Student: A lone histidine sits among the mostly nonpolar and uncharged residues of this site, on an ACT domain-containing protein from a Clostridiales bacterium.

The target is: MPGDFYLIDGAALPEVFHKVLRVKALLASGEAKTVSEAVEQTGLSRSAFYKYKDMIYTFRDKSKDRVVSLMFTLRDEPGVVSGILAAVAKQGCNILTLHQGLPSGNVAIFTLSIETQHSTASNDELVSEVTSLRGVVDVRVLGSE

The starting minibinder, our initial reference, is: SEKVEEAAKEILEEIKDFPKNGSLTINESGLTAEELAELVEVLEKKKDEYFPDDPELRKLLDSVRRNIKVLIEYGQFKFIITFER

Modelled complex:
Amino acid sequence: MPGDFYLIDGAALPEVFHKVLRVKALLASGEAKTVSEAVEQTGLSRSAFYKYKDMIYTFRDKSKDRVVSLMFTLRDEPGVVSGILAAVAKQGCNILTLHQGLPSGNVAIFTLSIETQHSTASNDELVSEVTSLRGVVDVRVLGSE
Amino acid sequence: SEKVEEAAKEILEEIKDFPKNGSLTINESGLTAEELAELVEVLEKKKDEYFPDDPELRKLLDSVRRNIKVLIEYGQFKFIITFER
Repeated sequence: MPGDFYLIDGAALPEVFHKVLRVKALLASGEAKTVSEAVEQTGLSRSAFYKYKDMIYTFRDKSKDRVVSLMFTLRDEPGVVSGILAAVAKQGCNILTLHQGLPSGNVAIFTLSIETQHSTASNDELVSEVTSLRGVVDVRVLGSE
Repeated sequence: SEKVEEAAKEILEEIKDFPKNGSLTINESGLTAEELAELVEVLEKKKDEYFPDDPELRKLLDSVRRNIKVLIEYGQFKFIITFER
């Protein structure tokens, strides 16, 4: 089916697709500064790279940023922060830092930095899920990388 | 363990000083999963010793313990927790 994605054992994968993945890795690491450098290093043609670059990924390759910072506005209720941590961790994110402001009026600010490269959800899906949690008034993305 | 007892004392002193300092930071990234679990229990056992008459600091300690427990449950052992007024 056109546009469908499948899982395949890398041993069954033609060499051209291994080269495409190698080119992507060289560019991501900075070992190659340009597509021309990267394809030359791997023996792949530029045309083959552009033909396939959006059609093949490693199993762990997600179209998400690696580190995301979220700012929550929370009601002053017990267990709200714990619920957020559980939801984020359950999606496979690593929690790097959490910063809790004390309540001012009826709300508190809570900032969370997470690694999302192993997440089972997109960043938009994650934000939507945590926004729906009990005691969460608002969620704002402060930055991503 | 002595490592966990020392970490617990550092956290309890940070909490004790929070009203004066306005912030605290907890970084126990050098502890194993088992040591973090022990830390949660040691903090509870020392709660009455350190904060017998301070409901606000006892609440803060409970928040620290709760955050660490959830993080351990989901395999998170390298984190930094901060609180700020």

How do they meet?

Tutor: Every structure and outcome here is computed rather than measured. The binder's second strand pairs with the target strand carrying that histidine, H99, while its third helix lies against target L85, A86 and A89.

Student: I'm worried V70N might wreck binding. Should I be?

Tutor: Yes, binding is predicted to worsen. Binder V70, on the third helix, rests against target L85 and A86, and the variant has no reliable placement. Those nonpolar side chains probably offer an amide nothing to replace the water it sheds.

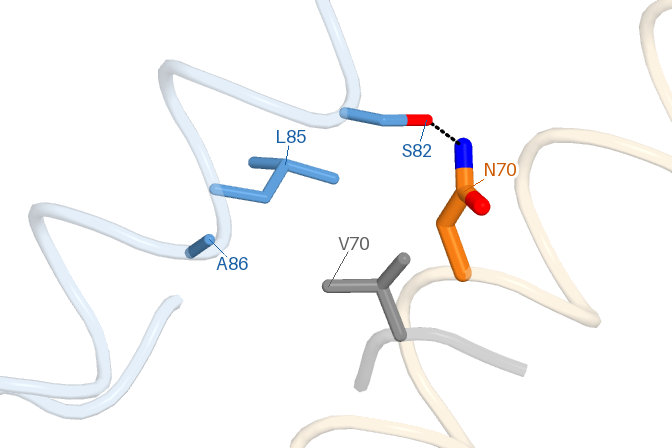
V70N beside target S82, L85 and A86, with the old side chain gray, the new one orange and target residues blue. The close-ups each come from a single predicted structure, whose polar contacts are dashed; the text goes by what most predictions agree on, which may be fewer bonds.

Student: Does L71Y with Y74R give better affinity than the reference?

Tutor: No, far poorer predicted affinity. On the same helix, binder L71 meets target I95, and Y74 covers A86 and A89. The variant's position is uncertain. Tyrosine may crowd the leucine's space, or arginine may cover the alanines poorly.

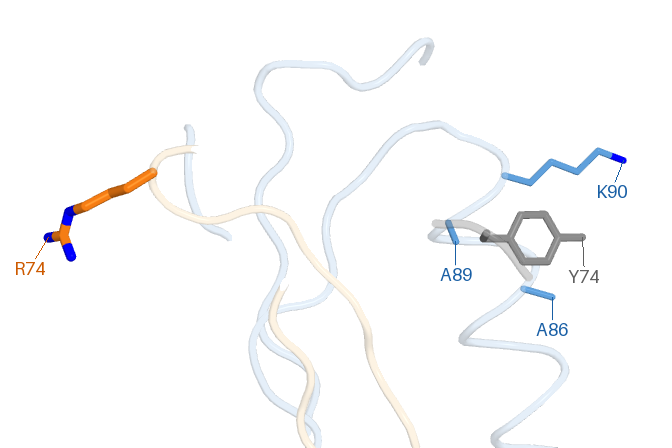
Y74R overlaid on the reference pose, near target A86, A89 and K90.

Student: What happens if we go with N67W?

Tutor: Predicted binding gets much weaker. Binder N67, also on the third helix, touches target L85 and L98 and hydrogen-bonds to Q100. With tryptophan, no dependable arrangement emerges, perhaps because its rings are too bulky for this space.

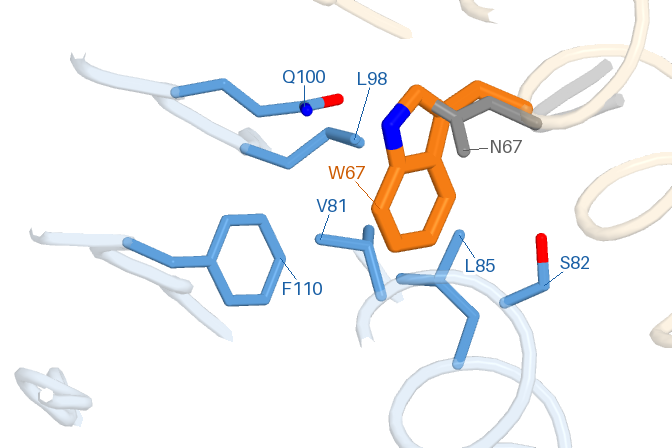
N67W overlaid on the reference pose, among target V81, L85, L98 and Q100.

Student: Any binding benefit from E14Q, I80K and E84S?

Tutor: No predicted benefit, no harm. Binder position 14, on the first helix, stays off the interface. On the strand, K80 keeps isoleucine's backbone bonds to target L96 and L98 and its contact with T97. S84, like glutamate, hydrogen-bonds to H99 and pairs with Q100 and L102. Binder N67 loses touch with L98, but the strand pairing survives, plausibly because it relies on backbone atoms.

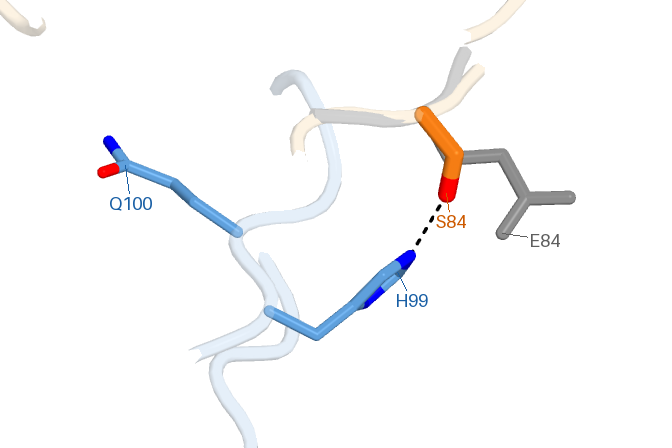
E84S beside target H99 and Q100.

Student: Is binding enhanced by the F79T variant?

Tutor: Yes, predicted binding is enhanced, making this the reference. In the loop before the binder's second strand, phenylalanine only grazes target I95 and L96. Threonine hydrogen-bonds to the I95 backbone and nestles against I95 and T97. Its hydroxyl seems to suit a strand edge, outweighing the loss of binder N67's contact with L98 and I80's with T97.

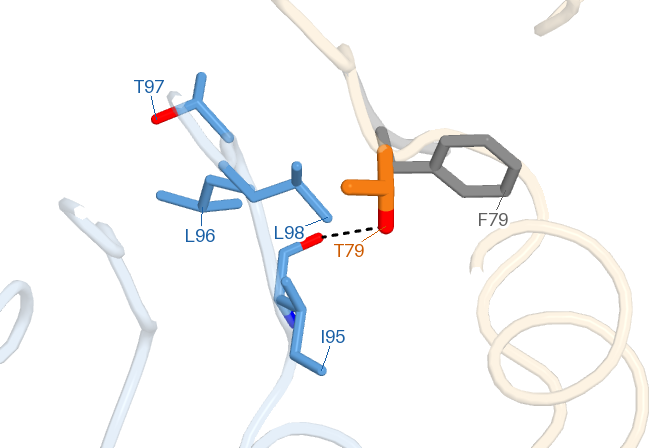
F79T along target I95, L96, T97 and L98.

Student: Should I worry that L71I with I81F might hurt binding?

Tutor: Yes, it is expected to worsen. Binder L71 brushes target L85, I95 and L98, whereas isoleucine makes no lasting contact. On the strand, F81 meets L98 as isoleucine does, but binder T79 loses T97. Both mutations stay hydrophobic, so shape may be the problem.

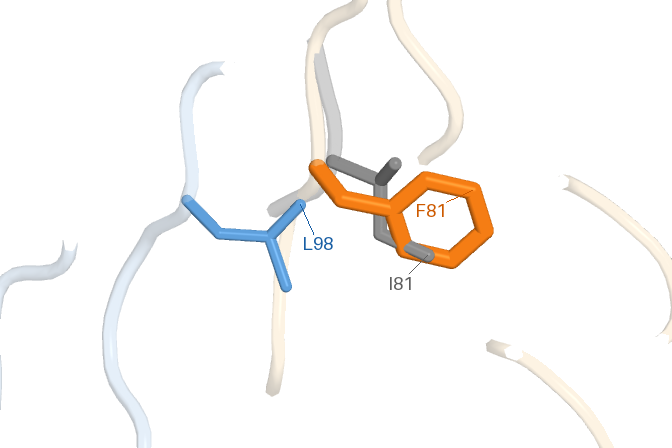
I81F beside target L98.

Student: Do Y74F, F83S and E84A together give better affinity?

Tutor: No, modelled affinity is far poorer. In the reference, binder Y74 lies across target A86, A89 and K90, F83 leans on Q100, and E84 hydrogen-bonds to H99. The variant has no convincing fit. It removes a hydroxyl, a ring and a hydrogen-bonding group at once, and any could matter.

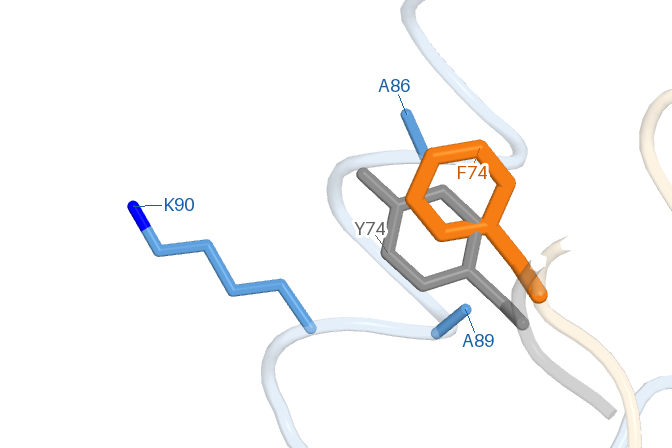
Y74F near target A86, A89 and K90.

Student: What happens with I80N, F83W and R85K?

Tutor: Expected binding falls sharply, and the placement becomes unreliable. Binder I80 pairs with target L96 and L98, F83 meets Q100, and R85, just past the strand, skims L102. Asparagine favors strands less than isoleucine, and tryptophan needs more room than phenylalanine, but neither cause is isolated.

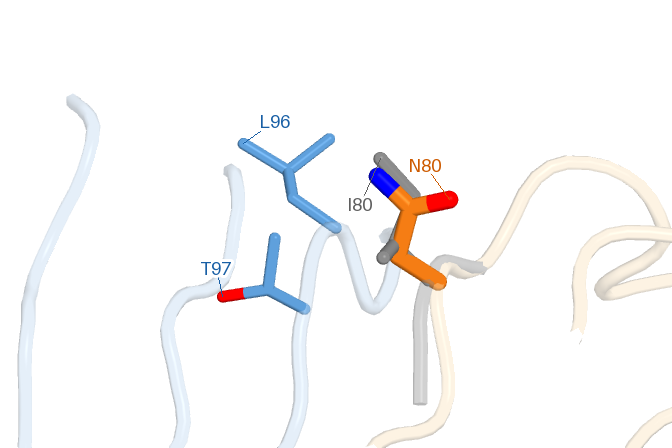
I80N beside target L96 and T97.

Student: Any benefit from L71K with F83Y?

Tutor: None. The pair is a large predicted liability, with no trustworthy docking. Lysine puts a charge where binder L71 borders target L85, I95 and L98, which could be costly. Tyrosine adds a hydroxyl to the ring that meets Q100, and may share the blame.

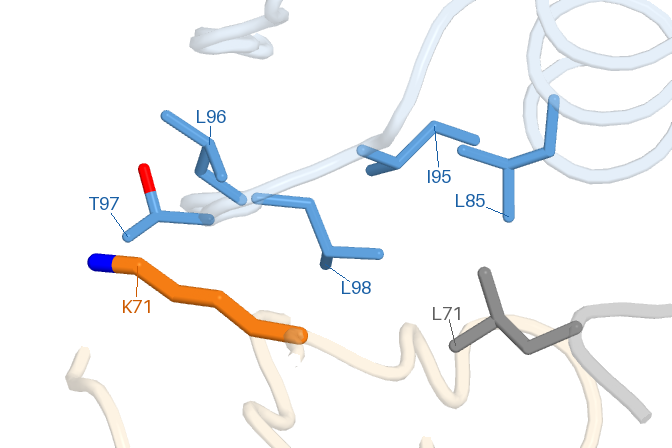
L71K overlaid on the reference pose, near target L85, I95 and L98.

Student: Is binding enhanced by S63T?

Tutor: No, it is essentially unaltered in the prediction. Binder S63, on the third helix, has no persistent target contact. Threonine just reaches Q100, and binder T79 picks up L98, apparently too little to matter. We keep serine.

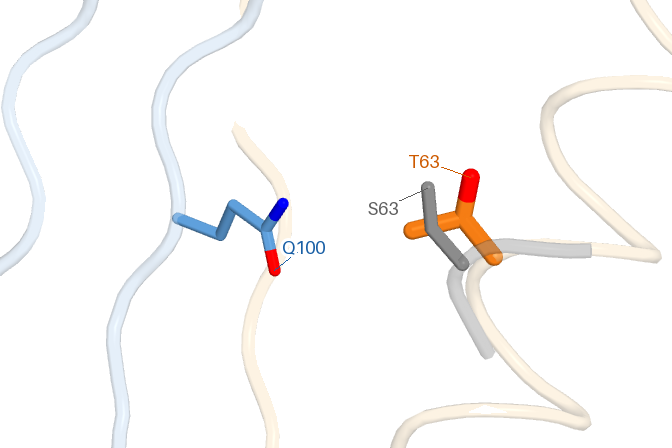
S63T near target Q100.

Student: I'm worried about F18M, V70I and I80V. Should I be?

Tutor: Yes, computed binding worsens. On the binder's first helix, methionine loses F18's contact with target L102. I70 keeps L85 but gives up valine's contact with S82, while V80 preserves the strand pairing. Binder Y74 also loses K90, and E84 its backbone bond to L102. Conservative mutations seem to loosen several parts of the interface together.

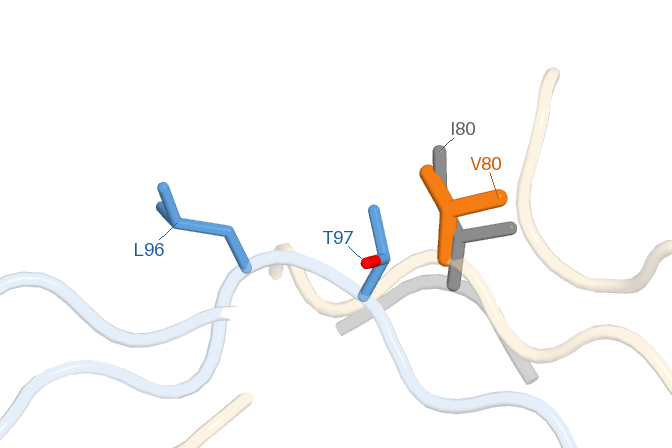
I80V beside target L96 and T97.

Student: Do L71E, T79M and F83Y give better affinity than the reference?

Tutor: No, much poorer predicted affinity, with no settled binding mode. Methionine cannot supply binder T79's hydroxyl bond to target I95, glutamate brings charge to L71's nonpolar surroundings, and the ring against Q100 changes again. Their effects cannot be separated.

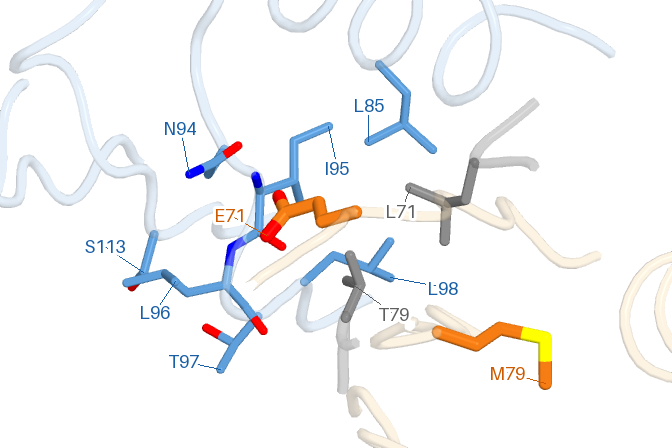
T79M and L71E overlaid on the reference pose, near target L85, I95, T97 and L98.

Student: What happens to binding with N67I and E84S?

Tutor: It is predicted to improve, and both mutations join the reference. Binder position 67 trades its hydrogen bond to target Q100 for packing against V81, L85 and L98. S84 retains glutamate's contacts, and binder T79 gains L98. Isoleucine plausibly fits a hydrophobic space too tight for tryptophan, though this variant doesn't test it alone.

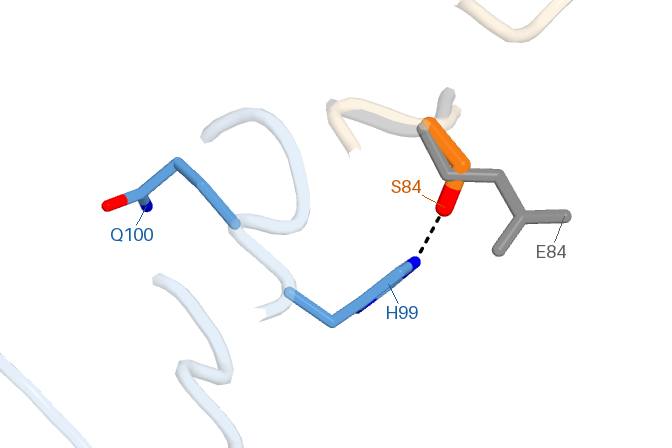
E84S next to target H99 and Q100.

Student: Any benefit from E14Q, R66D and G75K?

Tutor: Yes, a predicted benefit, so all three carry forward. Binder positions 14 and 66 are on helices, and 75 is in the loop after the third helix. None holds a target contact before or after, so contacts don't explain the gain.

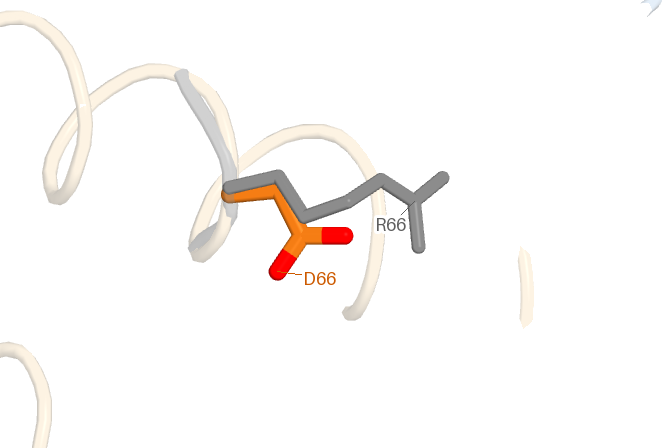
R66D, with no target residue close enough to draw.

Student: Is binding enhanced by S29I?

Tutor: No, the prediction is essentially unchanged, so the reference stands. This binder loop position is off the interface with either side chain. Elsewhere, binder I67, Q76 and I80 gain contact with target L85, N94 and T97 respectively, without evident benefit.

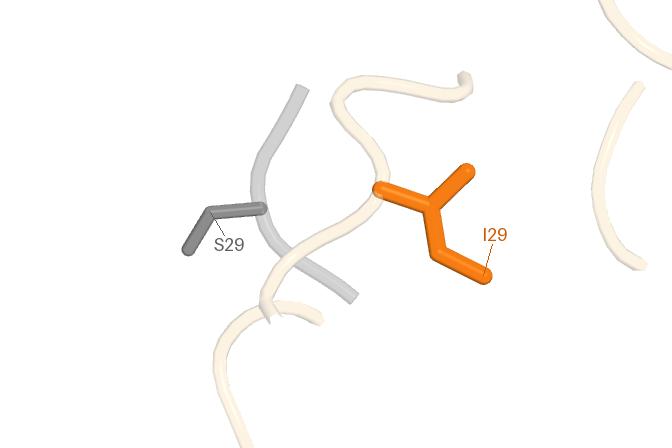
S29I, with no target residue within drawing range.

Student: Might D17E with S63R damage binding?

Tutor: No, the pair seems to leave predicted binding alone, and isn't adopted. Binder position 17, on the first helix, stays clear of the target. Arginine reaches where S63 cannot, forming a salt bridge with target D76 and touching P103. Water may compete too well for such peripheral charges to help.

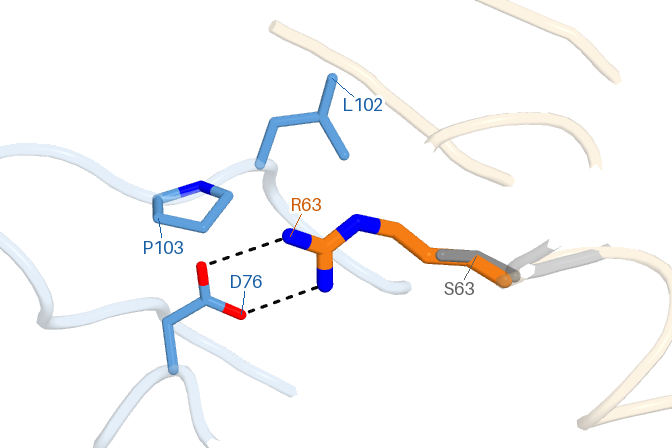
S63R near target D76, L102 and P103.

Student: Does L31F with D53N give better affinity?

Tutor: No, about equal modelled affinity. Both sit in binder loops and engage no target residue in either form. Binder I67 gains contact with target L85, but the reference stays.

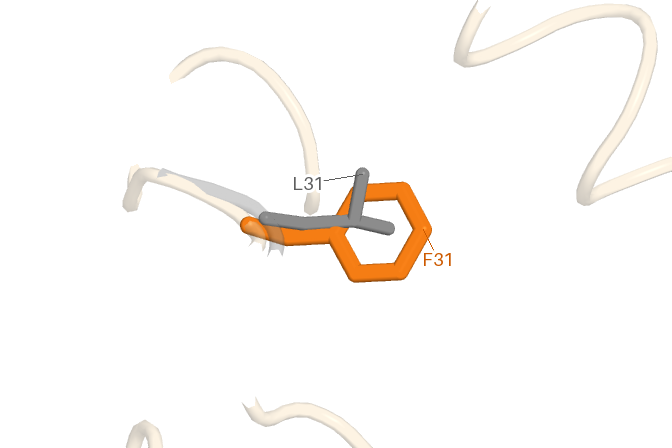
L31F, with no target residue near enough to show.

Student: What happens with L71N, Q76P and F83Y?

Tutor: Predicted binding gets far weaker, and the pose is doubtful. Binder L71 and loop residue Q76 both touch target I95, with Q76 also hydrogen-bonding to its backbone. Proline cannot donate that bond, and asparagine makes position 71 polar. F83Y, at the Q100 contact, always comes with a mutation at 71, so its own effect remains unknown.

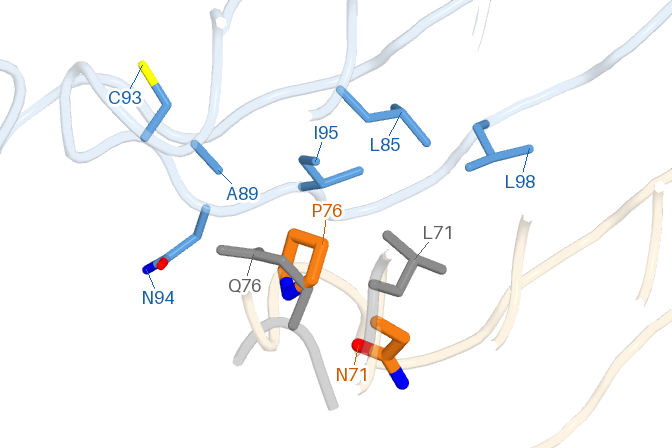
Q76P and L71N overlaid on the reference pose, near target L85, A89, N94 and I95.

Student: Which design is best overall?

Tutor: The one carrying E14Q, R66D, N67I, G75K, F79T and E84S. Its predicted binding is far better than the start's, with a confidently modelled interface.

Its sequence is: SEKVEEAAKEILEQIKDFPKNGSLTINESGLTAEELAELVEVLEKKKDEYFPDDPELRKLLDSVRDIIKVLIEYKQFKTIITFSR

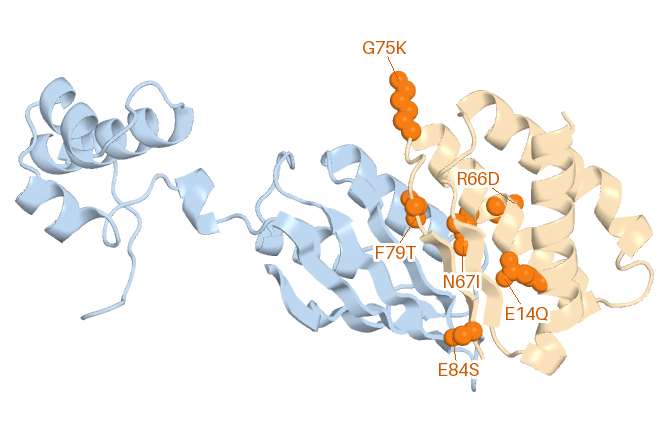
The final complex, with the target pale blue, the binder pale orange and side chains that differ from the start as orange spheres.

Student: So what does this target want from a binder?

Tutor: The predictions favor a strand whose positions 80, 82 and 84 pair with the target backbone from L96 to L102. Side chains have some latitude there, with serine or glutamate at 84 bonding to H99. Just before the strand, they favor a small hydroxyl residue, T79, which joins Q76 in hydrogen-bonding to target I95.

Over the target's nonpolar patch, they favor medium-sized aliphatic side chains: binder I67, V70, L71 and I81. The best design also keeps aromatic Y74 over target A86 and A89, F83 against Q100 and F18 against L102.

They disfavor tryptophan at 67 and asparagine at 70. Every variant altering 71, 74 or 83 also fares worse, though always with other mutations, so those are safest left alone. Extra contacts at the rim, even a salt bridge, bring no assured gain in predicted binding.